Scientist: The target is a DNA repair protein-like protein, possibly just one domain of it: MNSLTERKIQQLLGKKLFLRKICIPNVLMWRPHNTEYEADFIYFDLKTRYVTEVEIKTSIEDFRRDFKKNHQHDNCNIKYLYYAIPIEVYALNKTEVLDAIGNNGLILITYKVRKDGAIIEQVDFKKRAKARKGTIPLNQNKLEYFMKIGCMKWVNR

The starting binder is a nanobody: EVQLQASGGGFVQPGGSLRLSCAASGATEYLVLMGWFRQAPGKEREFVSAINLLNPDRHYYADSVKGRFTISRDNSKNTVYLQMNSLRAEDTATYYCAWLDPRYDPDDFRYWGQGTQVTVSS

How does it sit on the target?

Colleague: The structures and the effect of every change are computed predictions, not measurements. Numbering runs sequentially along each chain, without an antibody scheme.

Binder V32, L54 and P102 gather around Y111 on a target strand, while binder Y30 lies against target V113 and I119. On a target helix, L92 meets binder F47, A50, Y60 and F109, and target E88 pairs with binder N52 and R58. Binder D107 and D108 form salt bridges with target K126 and K94, respectively.

Scientist: What does V32I do in CDR1?

Colleague: The valine rests against target Y111. With isoleucine, predicted binding is about the same. The larger side chain also reaches target I119, to no evident benefit, so the starting design remains the baseline.

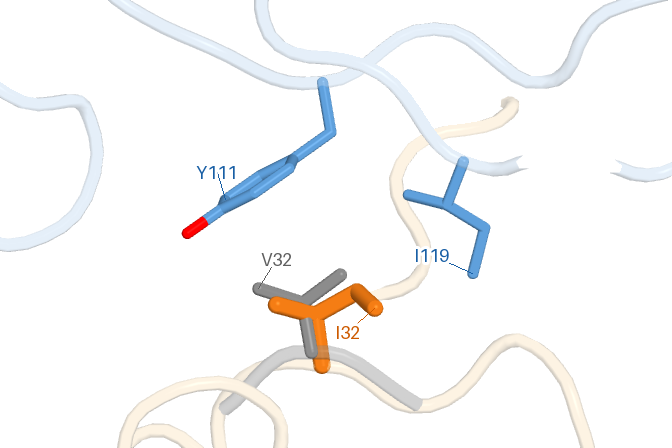
V32I beside target Y111 and I119, with the old side chain gray, the new one orange and target residues blue. The close-ups each come from a single predicted structure, whose polar contacts are dashed; a bond that most other predictions lack is treated as absent in the text.

Scientist: And D108F in CDR3?

Colleague: The aspartate has that salt bridge to target K94. Replacing it leaves predicted binding essentially unchanged. Phenylalanine finds no lasting contact, but binder D105 gains a salt bridge to target K126, which may compensate.

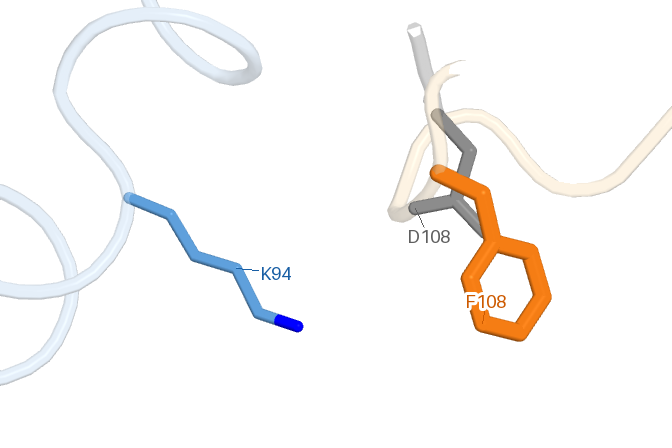
D108F with target K94.

Scientist: What about D108E, which keeps the charge?

Colleague: This lengthens the side chain that pairs with target K94, and predicted binding holds level. Glutamate only grazes the lysine. Together, the two variants suggest this bridge is dispensable. The baseline keeps D108.

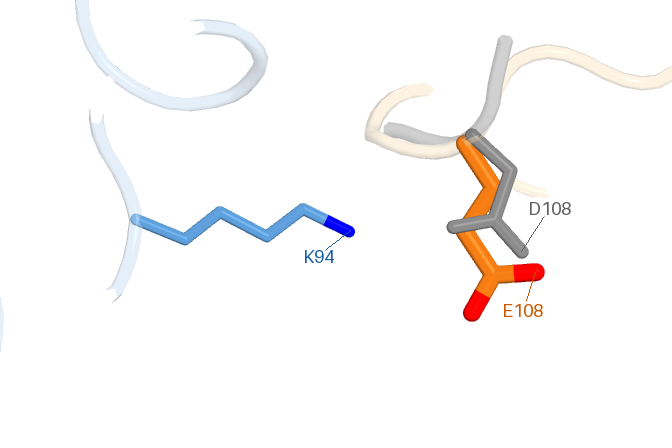
D108E with target K94.

Scientist: How does N55Y fare in CDR2?

Colleague: The asparagine brushes target M1, N2 and S3. Predicted binding is stronger with tyrosine, and this variant becomes the baseline. The ring settles against target N2 and E121, and binder R58 gains a hydrogen bond to the backbone of target N2. The larger residue probably fills space that asparagine leaves open.

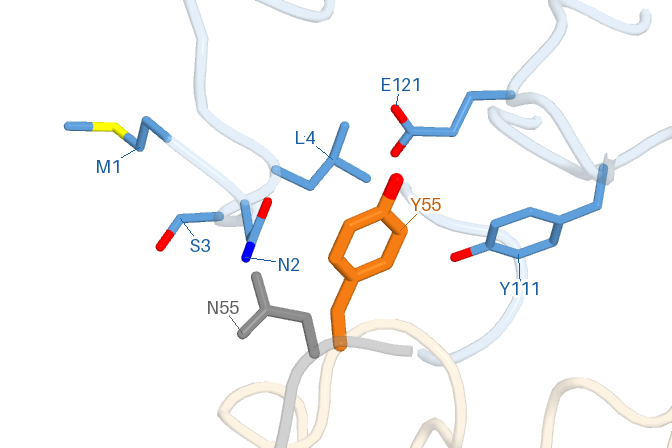
N55Y among target M1, N2, S3, L4, Y111 and E121.

Scientist: What happens with N52D?

Colleague: This CDR2 asparagine hydrogen-bonds to target E88 and Y111. Aspartate makes predicted binding much weaker, so N52 stays. The binder cannot be placed reliably enough to describe new contacts. A plausible cause is that aspartate lacks the amide's hydrogen bond donor and puts a negative charge beside target E88.

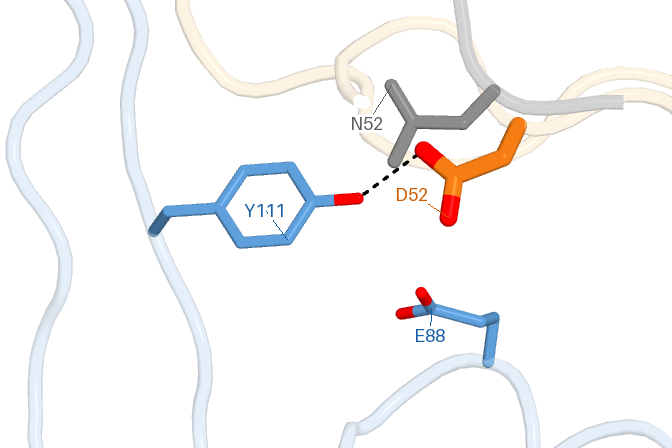
N52D with target E88 and Y111.

Scientist: And P102A in CDR3?

Colleague: The proline leans on target Y111. Predicted binding becomes much stronger, and P102A joins N55Y in the baseline.

Alanine itself only skims target I87, T110 and Y111, but the binder repositions. Its E29 now lies against target K112 and V113 and makes a backbone-to-backbone hydrogen bond with V113. Binder Y30 leaves target V113 and I119, and binder N52 loses its hydrogen bond to target Y111. Removing the rigid proline ring may let CDR1 settle along the target strand, so the gain seems indirect.

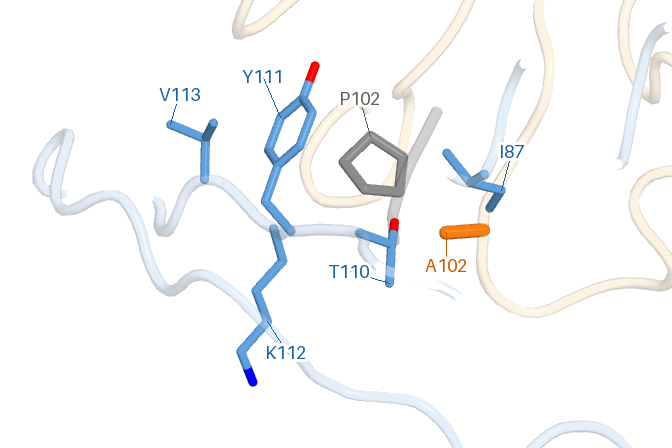
P102A with target I87, T110, Y111, K112 and V113.

Scientist: What does L54I do in CDR2?

Colleague: The leucine contacts target Y111, I119 and E121, and has a backbone hydrogen bond to Y111. With isoleucine, predicted binding is far weaker, so leucine stays. That bond and the E121 contact disappear, as does binder E29's hold on the strand. Branching closer to the backbone may spoil a close fit.

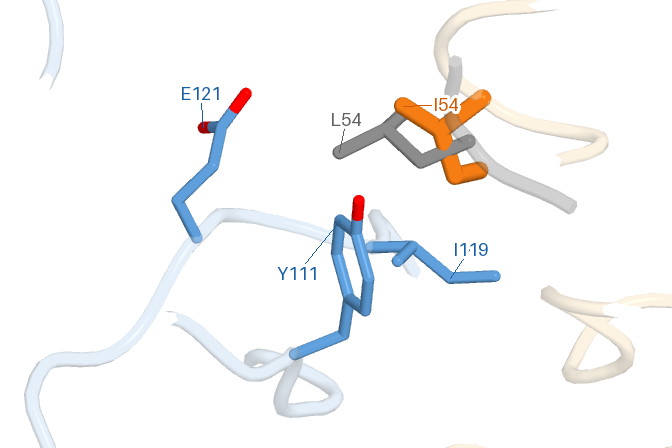
L54I beside target Y111, I119 and E121.

Scientist: How about D107E in CDR3?

Colleague: In the baseline, the aspartate sits against target K94 and forms a salt bridge with it. The change weakens predicted binding greatly and is dropped. Glutamate bridges both target K94 and K126 and touches Y90, but the binder moves and its E29 loses the strand. The added local contacts seem to come at the expense of the overall placement.

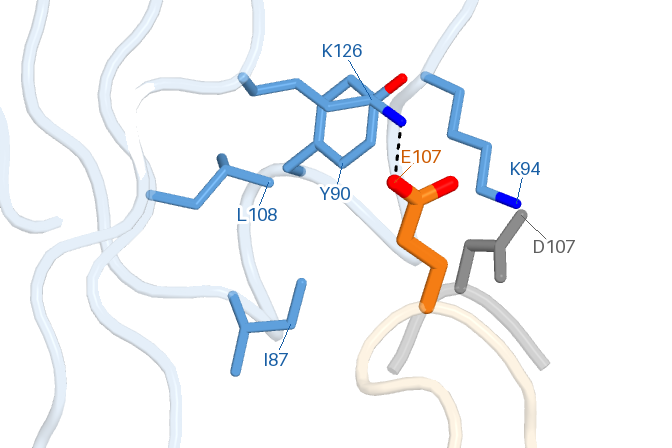
D107E with target I87, Y90, K94, L108 and K126, the old binder overlaid on the new pose.

Scientist: What does D108E do on this baseline?

Colleague: Here the aspartate has no consistent target contact. Predicted binding hardly moves, and D108 is retained. Glutamate just brushes target K94. Some contacts change elsewhere, including loss of binder D105's bridge to that lysine, but position 108 appears peripheral.

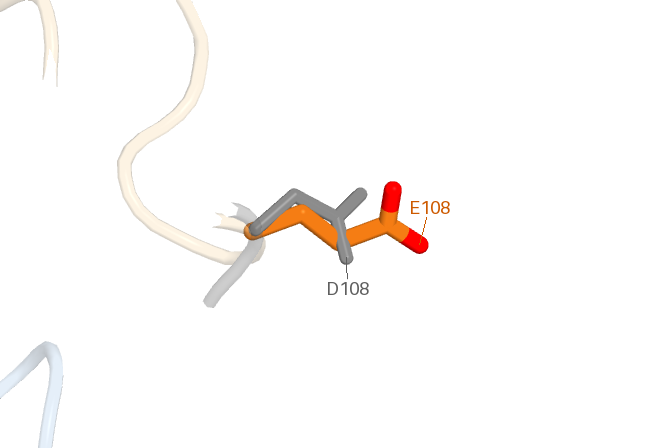
D108E, with no target residue near enough to draw.

Scientist: And E29R in CDR1?

Colleague: The glutamate lies along target K112, V113 and R114, with its backbone bonded to that of V113. Arginine gives much weaker predicted binding and is not kept. The binder shifts, leaving the arginine only glancing contacts with target D116, G117 and I119. A positive charge probably sits poorly between target K112 and R114.

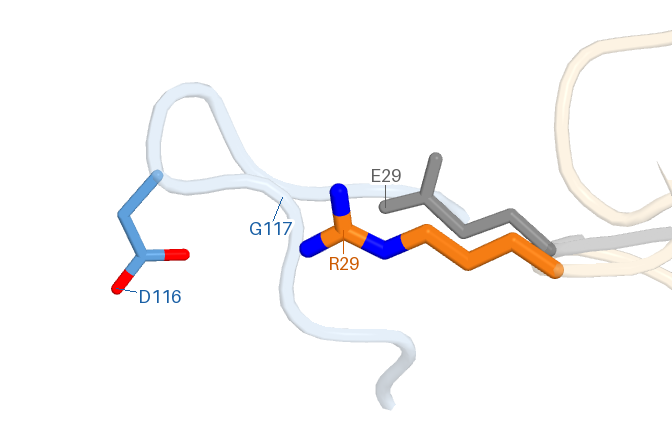
E29R with target D116 and G117, the old binder overlaid on the new pose.

Scientist: What about its neighbor, with Y30G?

Colleague: The tyrosine rests against target K112. Predicted binding is far weaker with glycine, so Y30 remains. Glycine makes only faint contact with target I119, the binder moves, and its E29 comes off the strand. Losing the ring, making the loop more flexible, or both could be responsible.

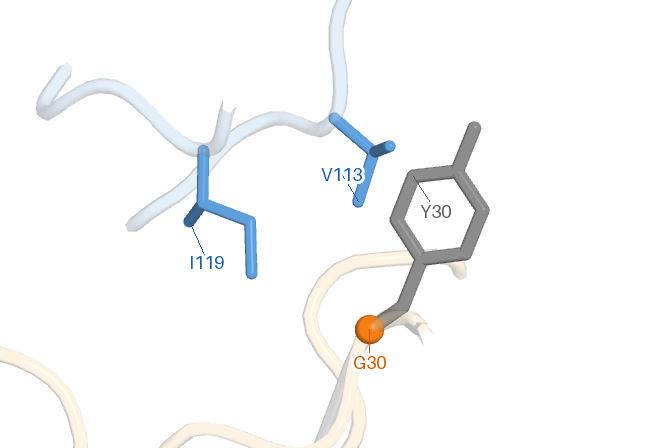
Y30G with target V113 and I119, the old binder overlaid on the new pose.

Scientist: How does E29S fare?

Colleague: This puts a small, neutral residue in place of the glutamate along target K112, V113 and R114. Predicted binding weakens sharply, and the baseline keeps E29. The binder again shifts, with serine merely grazing target I119. Repulsion therefore cannot explain both variants. Although the hydrogen bond uses the backbone, glutamate's length or negative charge seems necessary to hold it in place.

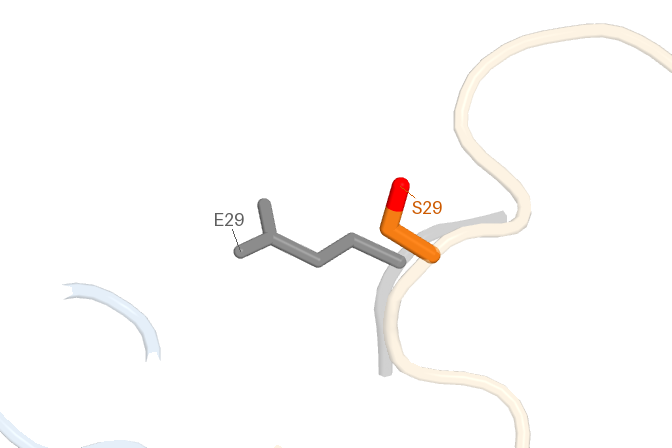
E29S, the old binder overlaid on the new pose, with no target residue near enough to draw.

Scientist: What does V32I do on this baseline?

Colleague: The valine now contacts target I87 and Y111, with a backbone hydrogen bond to Y111. This time predicted binding is much weaker, so valine stays. Isoleucine keeps those contacts, and although binder D57 loses a hydrogen bond to target S3, the contacts do not readily explain so large a drop. Perhaps the current placement has less spare room than the starting one, which tolerates the same change.

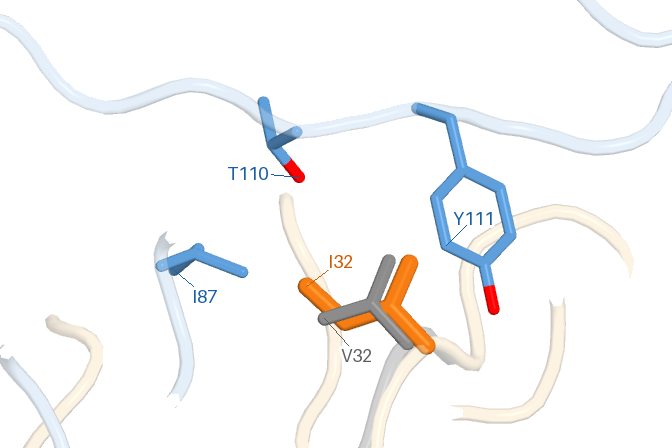
V32I beside target I87, T110 and Y111.

Scientist: And Y55K?

Colleague: The tyrosine covers target N2, S3 and L4 and hydrogen-bonds to target E121. Lysine leaves predicted binding far weaker and is dropped. Despite its complementary charge, it scarcely meets E121, and the binder shifts, pulling its E29 off the strand. As with the original asparagine, the missing ingredient is probably the ring's broad surface.

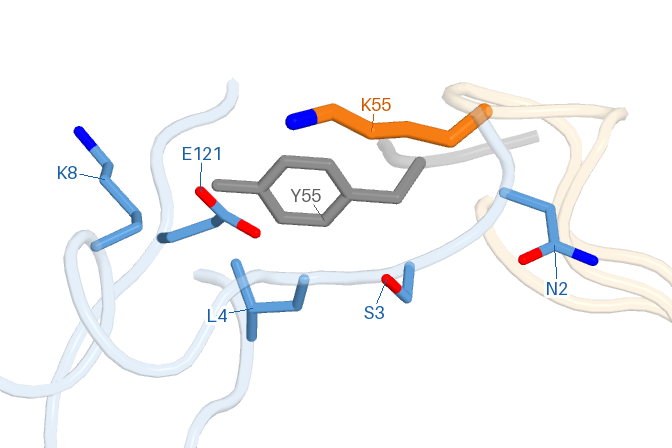
Y55K among target N2, S3, L4, K8 and E121.

Scientist: What happens with D105E in CDR3?

Colleague: The aspartate forms a salt bridge with target K94. There is no real change in predicted binding, and the baseline stands. Glutamate pairs with target K126 instead, which suggests either lysine can serve as a partner.

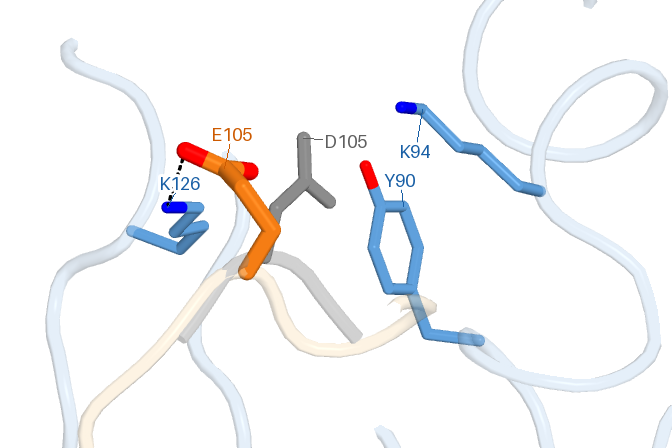
D105E with target Y90, K94 and K126.

Scientist: How about L54Y?

Colleague: This is the leucine nestled against target Y111, I119 and E121. Predicted binding is much weaker with tyrosine, so leucine is kept. The ring touches the same residues, but the backbone hydrogen bond to Y111 is gone, and binder E29 no longer lies snugly against target K112 and V113. Since isoleucine also loses that bond, leucine's particular shape probably matters.

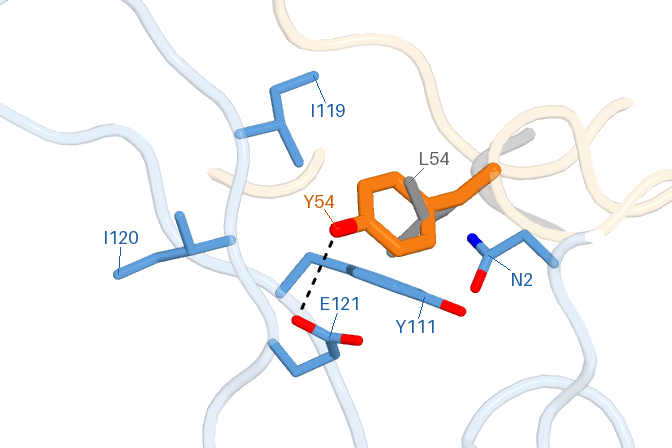
L54Y with target N2, Y111, I119, I120 and E121.

Scientist: What does L31W do in CDR1?

Colleague: The leucine has only a light contact with target Y111. Tryptophan makes predicted binding far weaker and is not carried forward. It finds no stable target contact, while binder E29 loses packing against target K112 and binder R58 against target E88. Its own contacts explain little, though its bulk may disturb the loop.

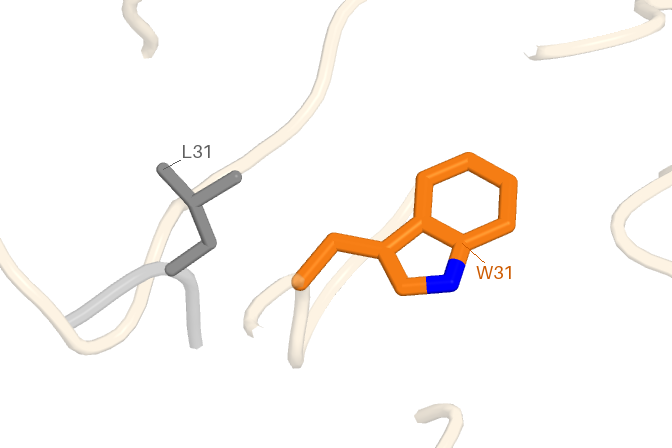
L31W, with no target residue near enough to draw.

Scientist: Which design comes out best overall?

Colleague: The one carrying N55Y and P102A, with a confidently modelled interface and much stronger predicted binding than the start: EVQLQASGGGFVQPGGSLRLSCAASGATEYLVLMGWFRQAPGKEREFVSAINLLYPDRHYYADSVKGRFTISRDNSKNTVYLQMNSLRAEDTATYYCAWLDARYDPDDFRYWGQGTQVTVSS

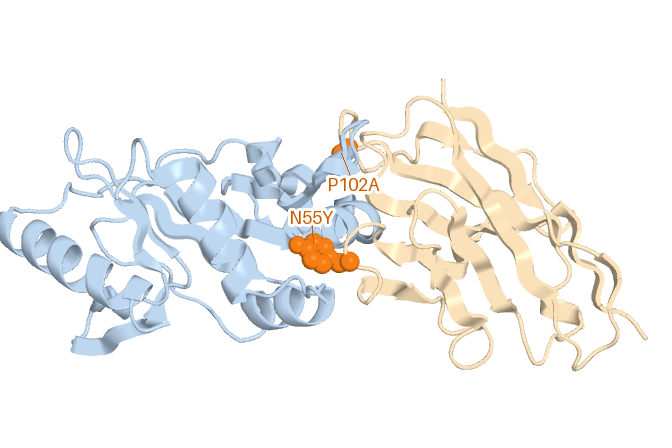
The whole final complex, target pale blue and binder pale orange, with the N55Y and P102A side chains as orange spheres.

Scientist: So what does this target want from a binder?

Colleague: The predictions favor CDR1 lying along the target strand from Y111 to R114. On the binder, that means glutamate at 29, tyrosine at 30 and a compact valine at 32, with alanine rather than proline at 102 apparently permitting the fit. In CDR2 they favor leucine at 54, tyrosine's ring at 55 against the target's N-terminus and E121, and a neutral amide at 52 beside target E88.

Binder R58 and Y60 also engage target E88, binder F47 and A50 cover target L92, and binder P106 rests on the same helix, though no variant tests these. Near target K94, the predictions favor the shorter acid at binder 107, while 105 and 108 tolerate the changes tried.

They argue against an acid at binder 52, arginine or serine at 29, glycine at 30, lysine at 55, extra bulk at 31 or 32, and reshaping 54. Even a conservative change that adds local contacts can weaken predicted binding when it comes with CDR1 losing its hold on the strand.